The target is a bacterial peptidase A2 domain-containing protein.

Target sequence: MFWVRFDPTRPDVRFWARLLSLRGIVWCEMVLDTGSSRTVLDERLLARAGYDLIASPKVTVTTASGRMEAKIVTVRQISALGISADDFPVLAMPLSQPLGIDGLLGLDFLRLRNLFCNFEKGILLTLPFSRNLTHRFALSAQIFAAL

Starting minibinder: SKYDIALNTPANILRFVNLAAKEKRKYEKLDKKGKDTSKFAKAMKIIKKIKALLEGLFDEATDLPDDKAAKLADKVMKAVVKLLKKLMKAIKAM

None of these binders was made or tested; all structures and effects on binding are computed predictions.

## Mutant 1: L57N

Leu57, in the binder's second helix, rested against the target's Phe137. Swapping it for asparagine left predicted affinity about the same, and the starting design was retained. Asn57 only grazed the ring, suggesting that this contact contributed little.

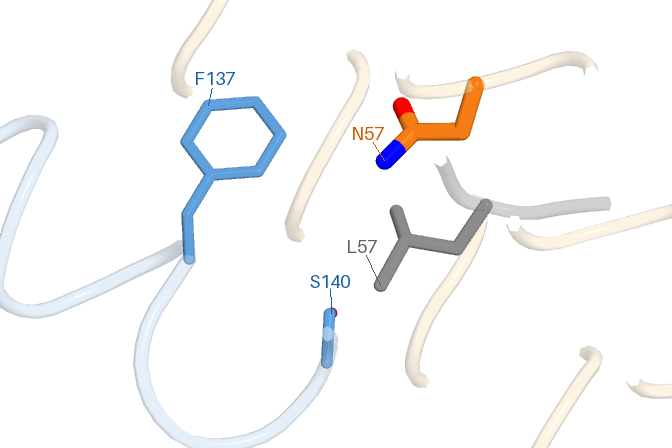
L57N near the target's Phe137 and Ser140, with the old side chain gray, the new one orange and target residues blue. Throughout, dashed lines are the polar contacts of just the one model drawn; the description keeps to bonds found in a majority of the models.

## Mutant 2: A20T/D59E

The binder's Ala20, in the first helix, brushed the target's Leu147, while Asp59, in the second, lay against the target's Trp3 and hydrogen-bonded to it. The mutant came out far behind in the prediction. It had no reliable placement on the target, so the contacts cannot explain why such modest changes cost so much.

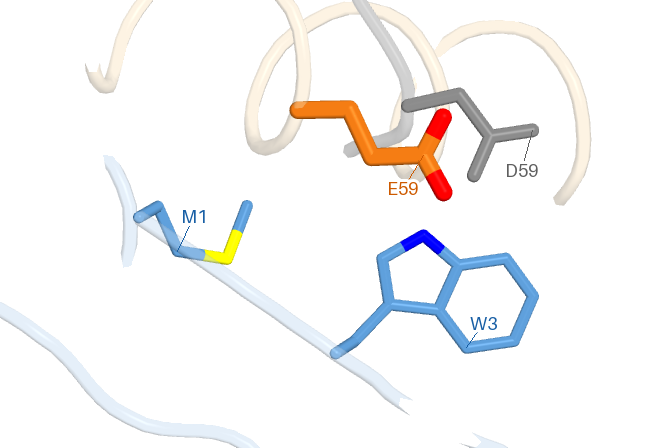
D59E, overlaid on the earlier design's pose, beside the target's Met1 and Trp3.

## Mutant 3: K51E/F58E

In the second helix, Lys51 touched the target's Phe144 and Leu147, hydrogen-bonded to the latter's backbone and sat near the like-charged Lys121. The binder's Phe58 nestled among the target's Met1, Trp3, Phe137, Ser140 and Phe144. Two glutamates here were predicted to diminish binding, and the docking became uncertain. Burying a charge in that largely nonpolar pocket was probably costly, though neither change was tried alone.

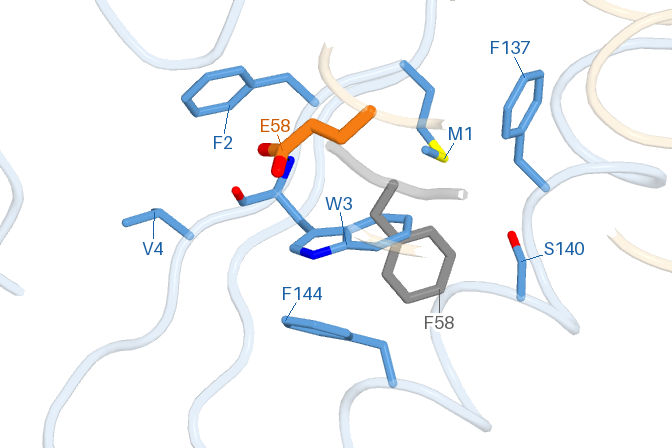
F58E among target residues including Met1, Trp3, Phe137 and Phe144.

## Mutant 4: L54N/A61L/M77A

Binder Leu54 met the target's Ser140, Ile143 and Phe144, and Ala61 met its Phe137. From the third helix, Met77 reached the target's Leu139, Ser140 and Ile143. Predicted affinity decreased, with no dependable binding geometry. Shedding nonpolar surface at 54 and 77 may have weakened the grip on the target's helix, or Leu61 may have crowded it.

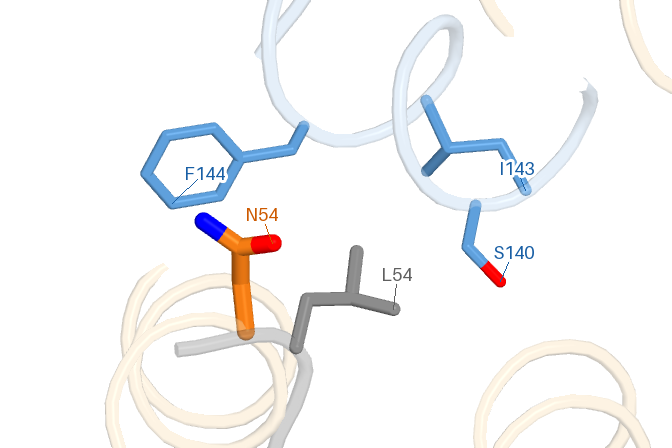
L54N, overlaid on the earlier design's pose, with the target's Ser140, Ile143 and Phe144.

## Mutant 5: A21I/L54K/A70N

Binder Ala21 skimmed the target's Ala146 and Leu147, Leu54 sat against its Ser140, Ile143 and Phe144, and Ala70 touched its Arg136. These changes were predicted to diminish binding sharply, and the complex could not be modelled with confidence. Lysine, like asparagine before it, plausibly suited the oily surroundings of position 54 poorly, but the other changes may share the blame.

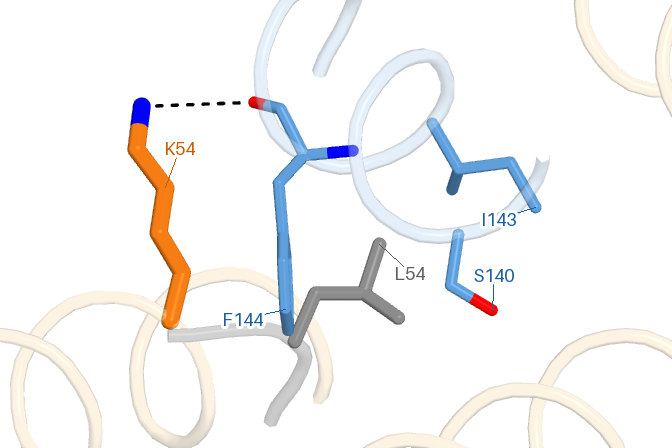
L54K facing the target's Ser140, Ile143 and Phe144.

## Mutant 6: K51M/F58W

These changes replaced the binder's lysine near target Lys121 and its phenylalanine in the pocket between target Trp3 and Phe137. The mutant came out ahead in the prediction and became the best design so far.

Met51 lay against the target's Lys121, Phe144 and Leu147, giving up the backbone hydrogen bond. Trp58 kept the old ring's partners, reached target Ala141 and hydrogen-bonded to Ser140. Elsewhere, binder Ala61 gained target Met1, while binder Met77 lost Ile143. Relief of charge repulsion and a better-filled pocket could both have helped.

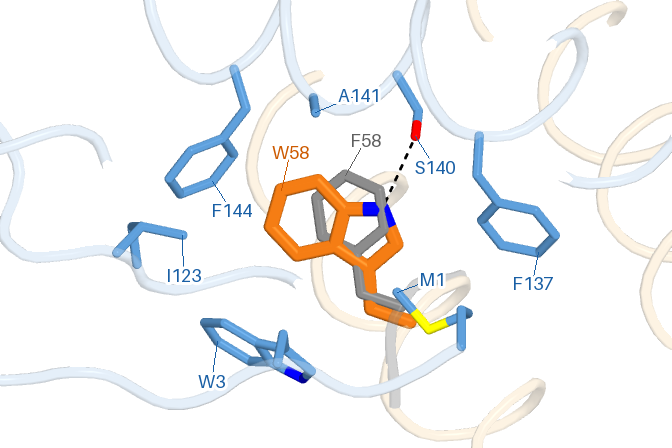
F58W amid target residues including Trp3, Phe137, Ser140, Ala141 and Phe144.

## Mutant 7: K24P/W58H/D74E

Binder Lys24 hydrogen-bonded to the backbone of target Leu147, Trp58 occupied the pocket, and Asp74 formed a salt bridge with target Arg136. Predicted affinity fell steeply, and no trustworthy pose emerged. Proline may have disrupted the first helix, and the smaller, more polar histidine probably underfilled the pocket.

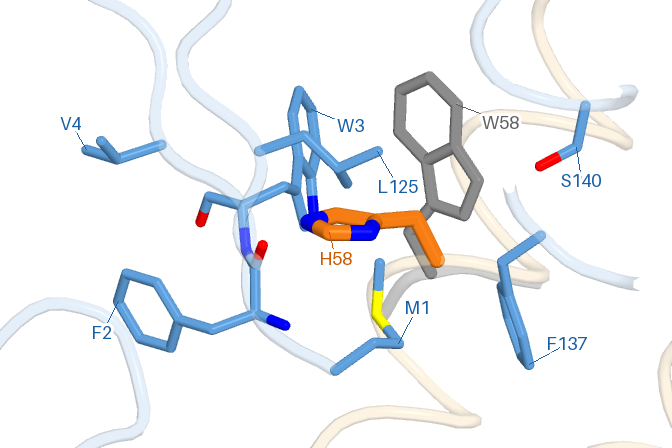
W58H, overlaid on the earlier design's pose, near target residues including Trp3, Leu125, Phe137 and Ser140.

## Mutant 8: L54I/A73W/M77F

Binder Leu54 still contacted the target's Ser140, Ile143 and Phe144. In the third helix, Ala73 touched target Arg136 and Phe137, and Met77 touched Leu139 and Ser140. The trio was predicted to boost binding, and all three changes were carried forward.

Ile54 kept the same neighbors. Trp73 extended to target Leu139 and hydrogen-bonded to Ser140 and the Arg136 backbone. Phe77 covered target Leu139 and Ile143, although binder Ile13 lost touch with Leu139. The larger rings likely buried more of the target's helix, but their separate contributions are unknown.

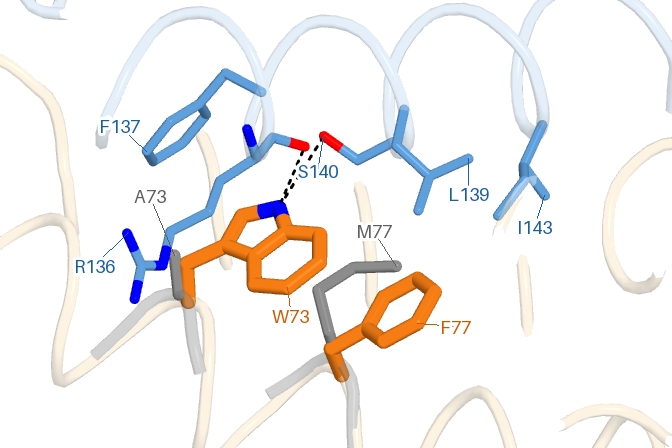
A73W and M77F along the target's Arg136, Phe137, Leu139, Ser140 and Ile143.

## Mutant 9: K24R/D63E

Binder Lys24 bonded to the target's Leu147 backbone, close to Lys121, and Asp63, in a loop, shared a backbone hydrogen bond with target Met1. Predicted affinity hardly moved, so the changes were not adopted. Arg24 added a salt bridge to target Glu120 and a hydrogen bond to the Ala146 backbone, but remained near Lys121. Glu63 made no lasting contact. Gains and losses may have cancelled.

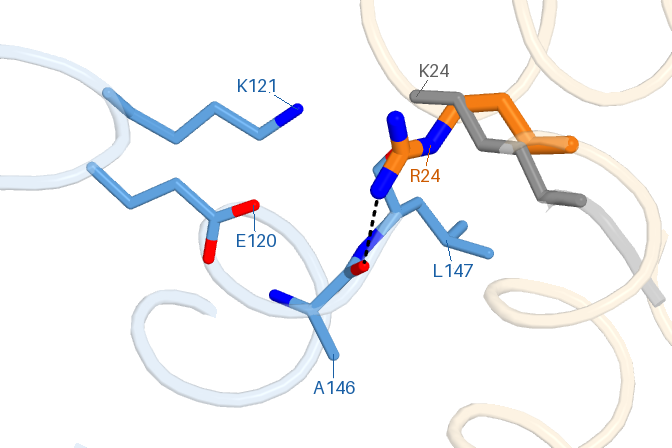
K24R with the target's Glu120, Lys121, Ala146 and Leu147.

## Mutant 10: K24W/M51L/W73E

Binder Lys24 and Met51 both met the target's terminal Leu147, with Met51 also on Phe144, while Trp73 spanned target Arg136, Phe137, Leu139 and Ser140. In the prediction this mutant finished far behind, without a credible bound arrangement. Trading the broad tryptophan ring at 73 for a charge is a likely cause, though the other changes cannot be cleared.

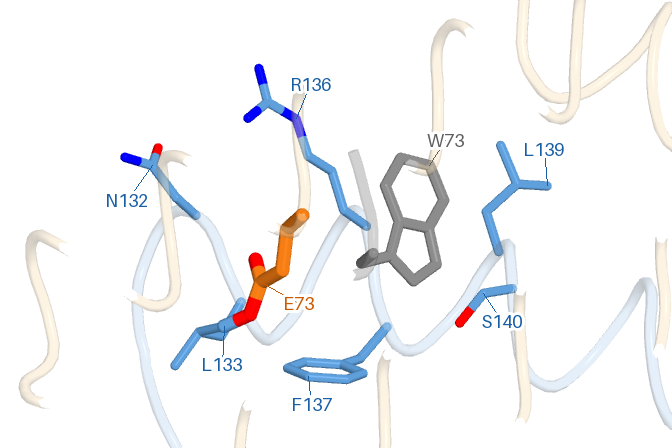
W73E beside target residues including Arg136, Phe137, Leu139 and Ser140.

## Mutant 11: A70I

Ala70, in the binder's third helix, touched only the target's Arg136. With isoleucine there, predicted affinity increased, making this the best design so far. Ile70 reached the target's Asn132 and Leu133 as well, and binder Trp58 picked up target Leu125. This lone change earns the credit, probably because it filled space that alanine had left open.

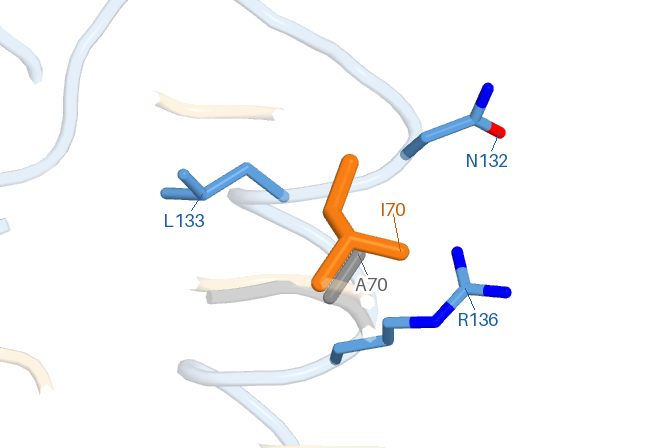
A70I next to the target's Asn132, Leu133 and Arg136.

## Mutant 12: M51R/L57I/D59K

Along the second helix, Met51 contacted target Phe144 and Leu147, Leu57 contacted Phe137, and Asp59 hydrogen-bonded to Trp3. A large decrease in predicted affinity followed.

Arg51 bonded to the target's Phe144 backbone but returned a positive charge near Lys121. Ile57 merely grazed target Met1, and Lys59 touched Trp3 without the hydrogen bond. Contacts grew around target Ala146 and Leu147, while binder Ala61 and Ala69 lost Phe137 and Trp73 lost Leu139. Repulsion and a loosened hold on Phe137 may explain the result.

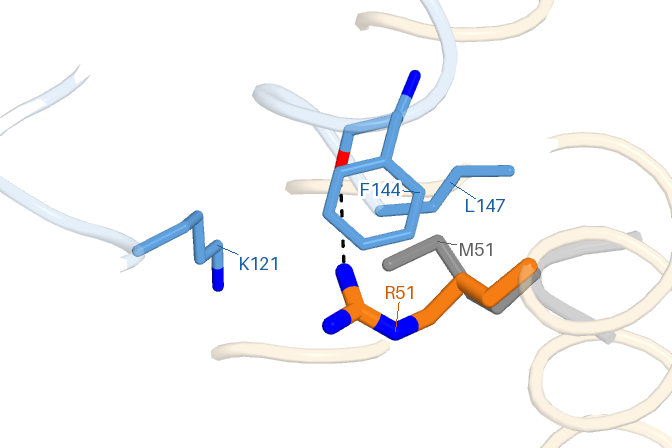
M51R near the target's Lys121, Phe144 and Leu147.

## Mutant 13: I50L/D66Y

Binder Ile50 leaned on target Leu147, and Asp66, in the third helix, on target Pro128 and Leu133. The pair was predicted to diminish binding greatly. Leu50 kept its contact and Tyr66 added target Ser130. However, binder Asp63 and Trp73 lost their hydrogen bonds to target Met1 and Ser140, respectively, and Ala69 left Phe137. The bulky tyrosine may have nudged the binder out of position.

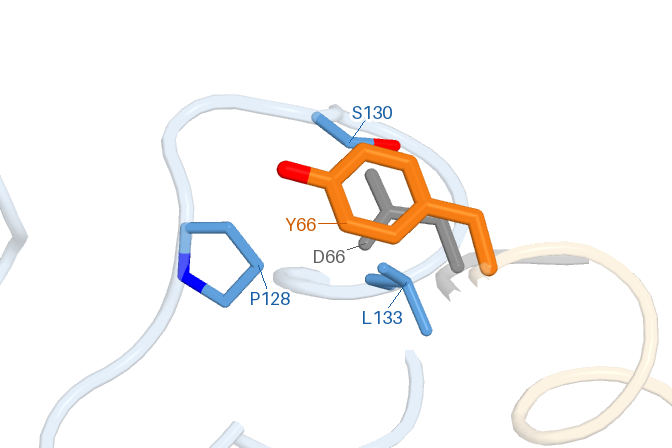
D66Y by the target's Pro128, Ser130 and Leu133.

## Mutant 14: I54M

Binder Ile54 sat against the target's Ser140, Ile143 and Phe144. Methionine came out behind in the prediction. It touched the same residues, though binder Trp58 lost target Leu125. The contacts explain little; perhaps a flexible chain fitted less snugly than a branched one.

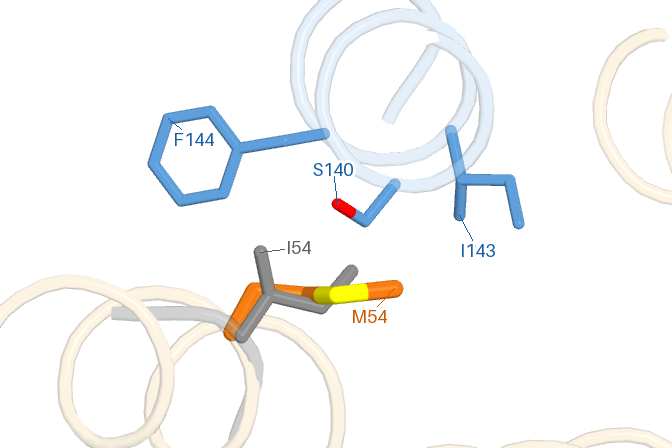
I54M against the target's Ser140, Ile143 and Phe144.

## Mutant 15: L14I/D59A

Leu14, in the binder's first helix, touched target Leu139 and Gln142, while Asp59 hydrogen-bonded to target Trp3. Predicted affinity increased, and both changes were kept.

Ile14 retained its partners, and Ala59 still touched Trp3, whose hydrogen bond now went to binder Glu55. Binder Thr62 bonded to the Trp3 backbone, Met51 regained target Lys121, and Lys24 no longer sat near that charge, although Glu55 lost target Phe144. A small residue at 59 may have let its neighbors settle around Trp3, which would fit the poor showing of mutants with glutamate or lysine there, but no change at 59 was isolated.

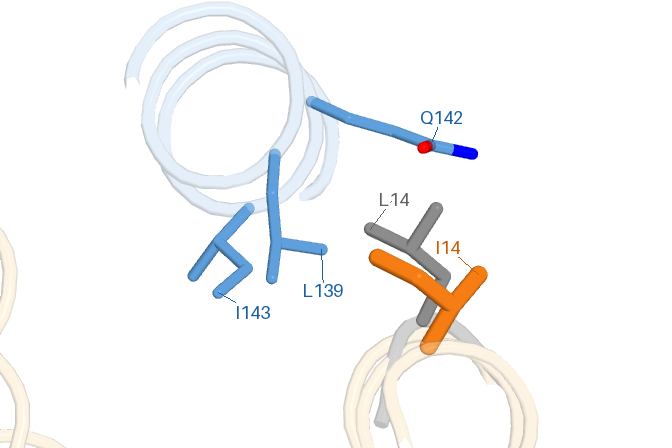
L14I alongside the target's Leu139, Gln142 and Ile143.

## What the predictions favor

Mutant 15 was the best design overall. Carrying L14I/K51M/L54I/F58W/D59A/A70I/A73W/M77F, it came out far ahead of the start in the prediction, with a confidently modelled interface.

Final sequence: SKYDIALNTPANIIRFVNLAAKEKRKYEKLDKKGKDTSKFAKAMKIIKKIMALIEGLWAEATDLPDDKAIKLWDKVFKAVVKLLKKLMKAIKAM

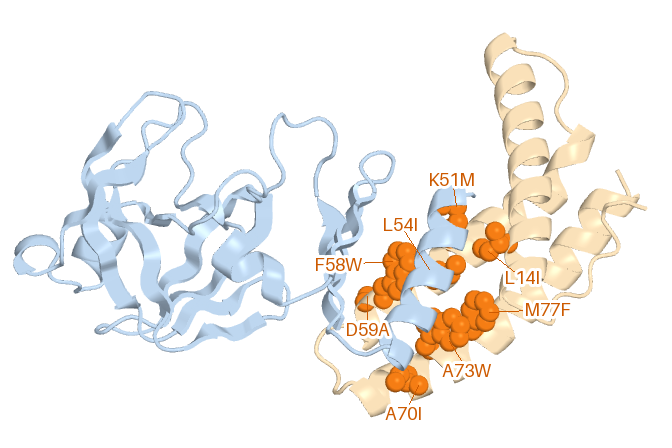
The final complex, with the target pale blue, the binder pale orange and side chains that differ from the start as orange spheres.

The predictions favored a binder that covered the target's helical stretch from Asn132 to Ala146, and the adjoining Met1 and Trp3, with well-fitted nonpolar side chains. At the center, they preferred tryptophans at binder positions 58 and 73, both contacting target Phe137 and hydrogen-bonding to Ser140. Around these, they favored branched aliphatic residues at 54 and 70, phenylalanine at 77, uncharged methionine at 51 and a small residue at 59. Salt bridges from binder Glu55 to target Arg5, and from binder Asp74 to target Arg136, persisted at the edges.

The predictions argued against charged or small polar residues at binder positions 54, 58 and 73, positive charge at 51, proline at 24 and bulk at 66. These warnings rest on combined changes, so they are less certain than the single-change preferences for isoleucine over alanine at 70 and over methionine at 54.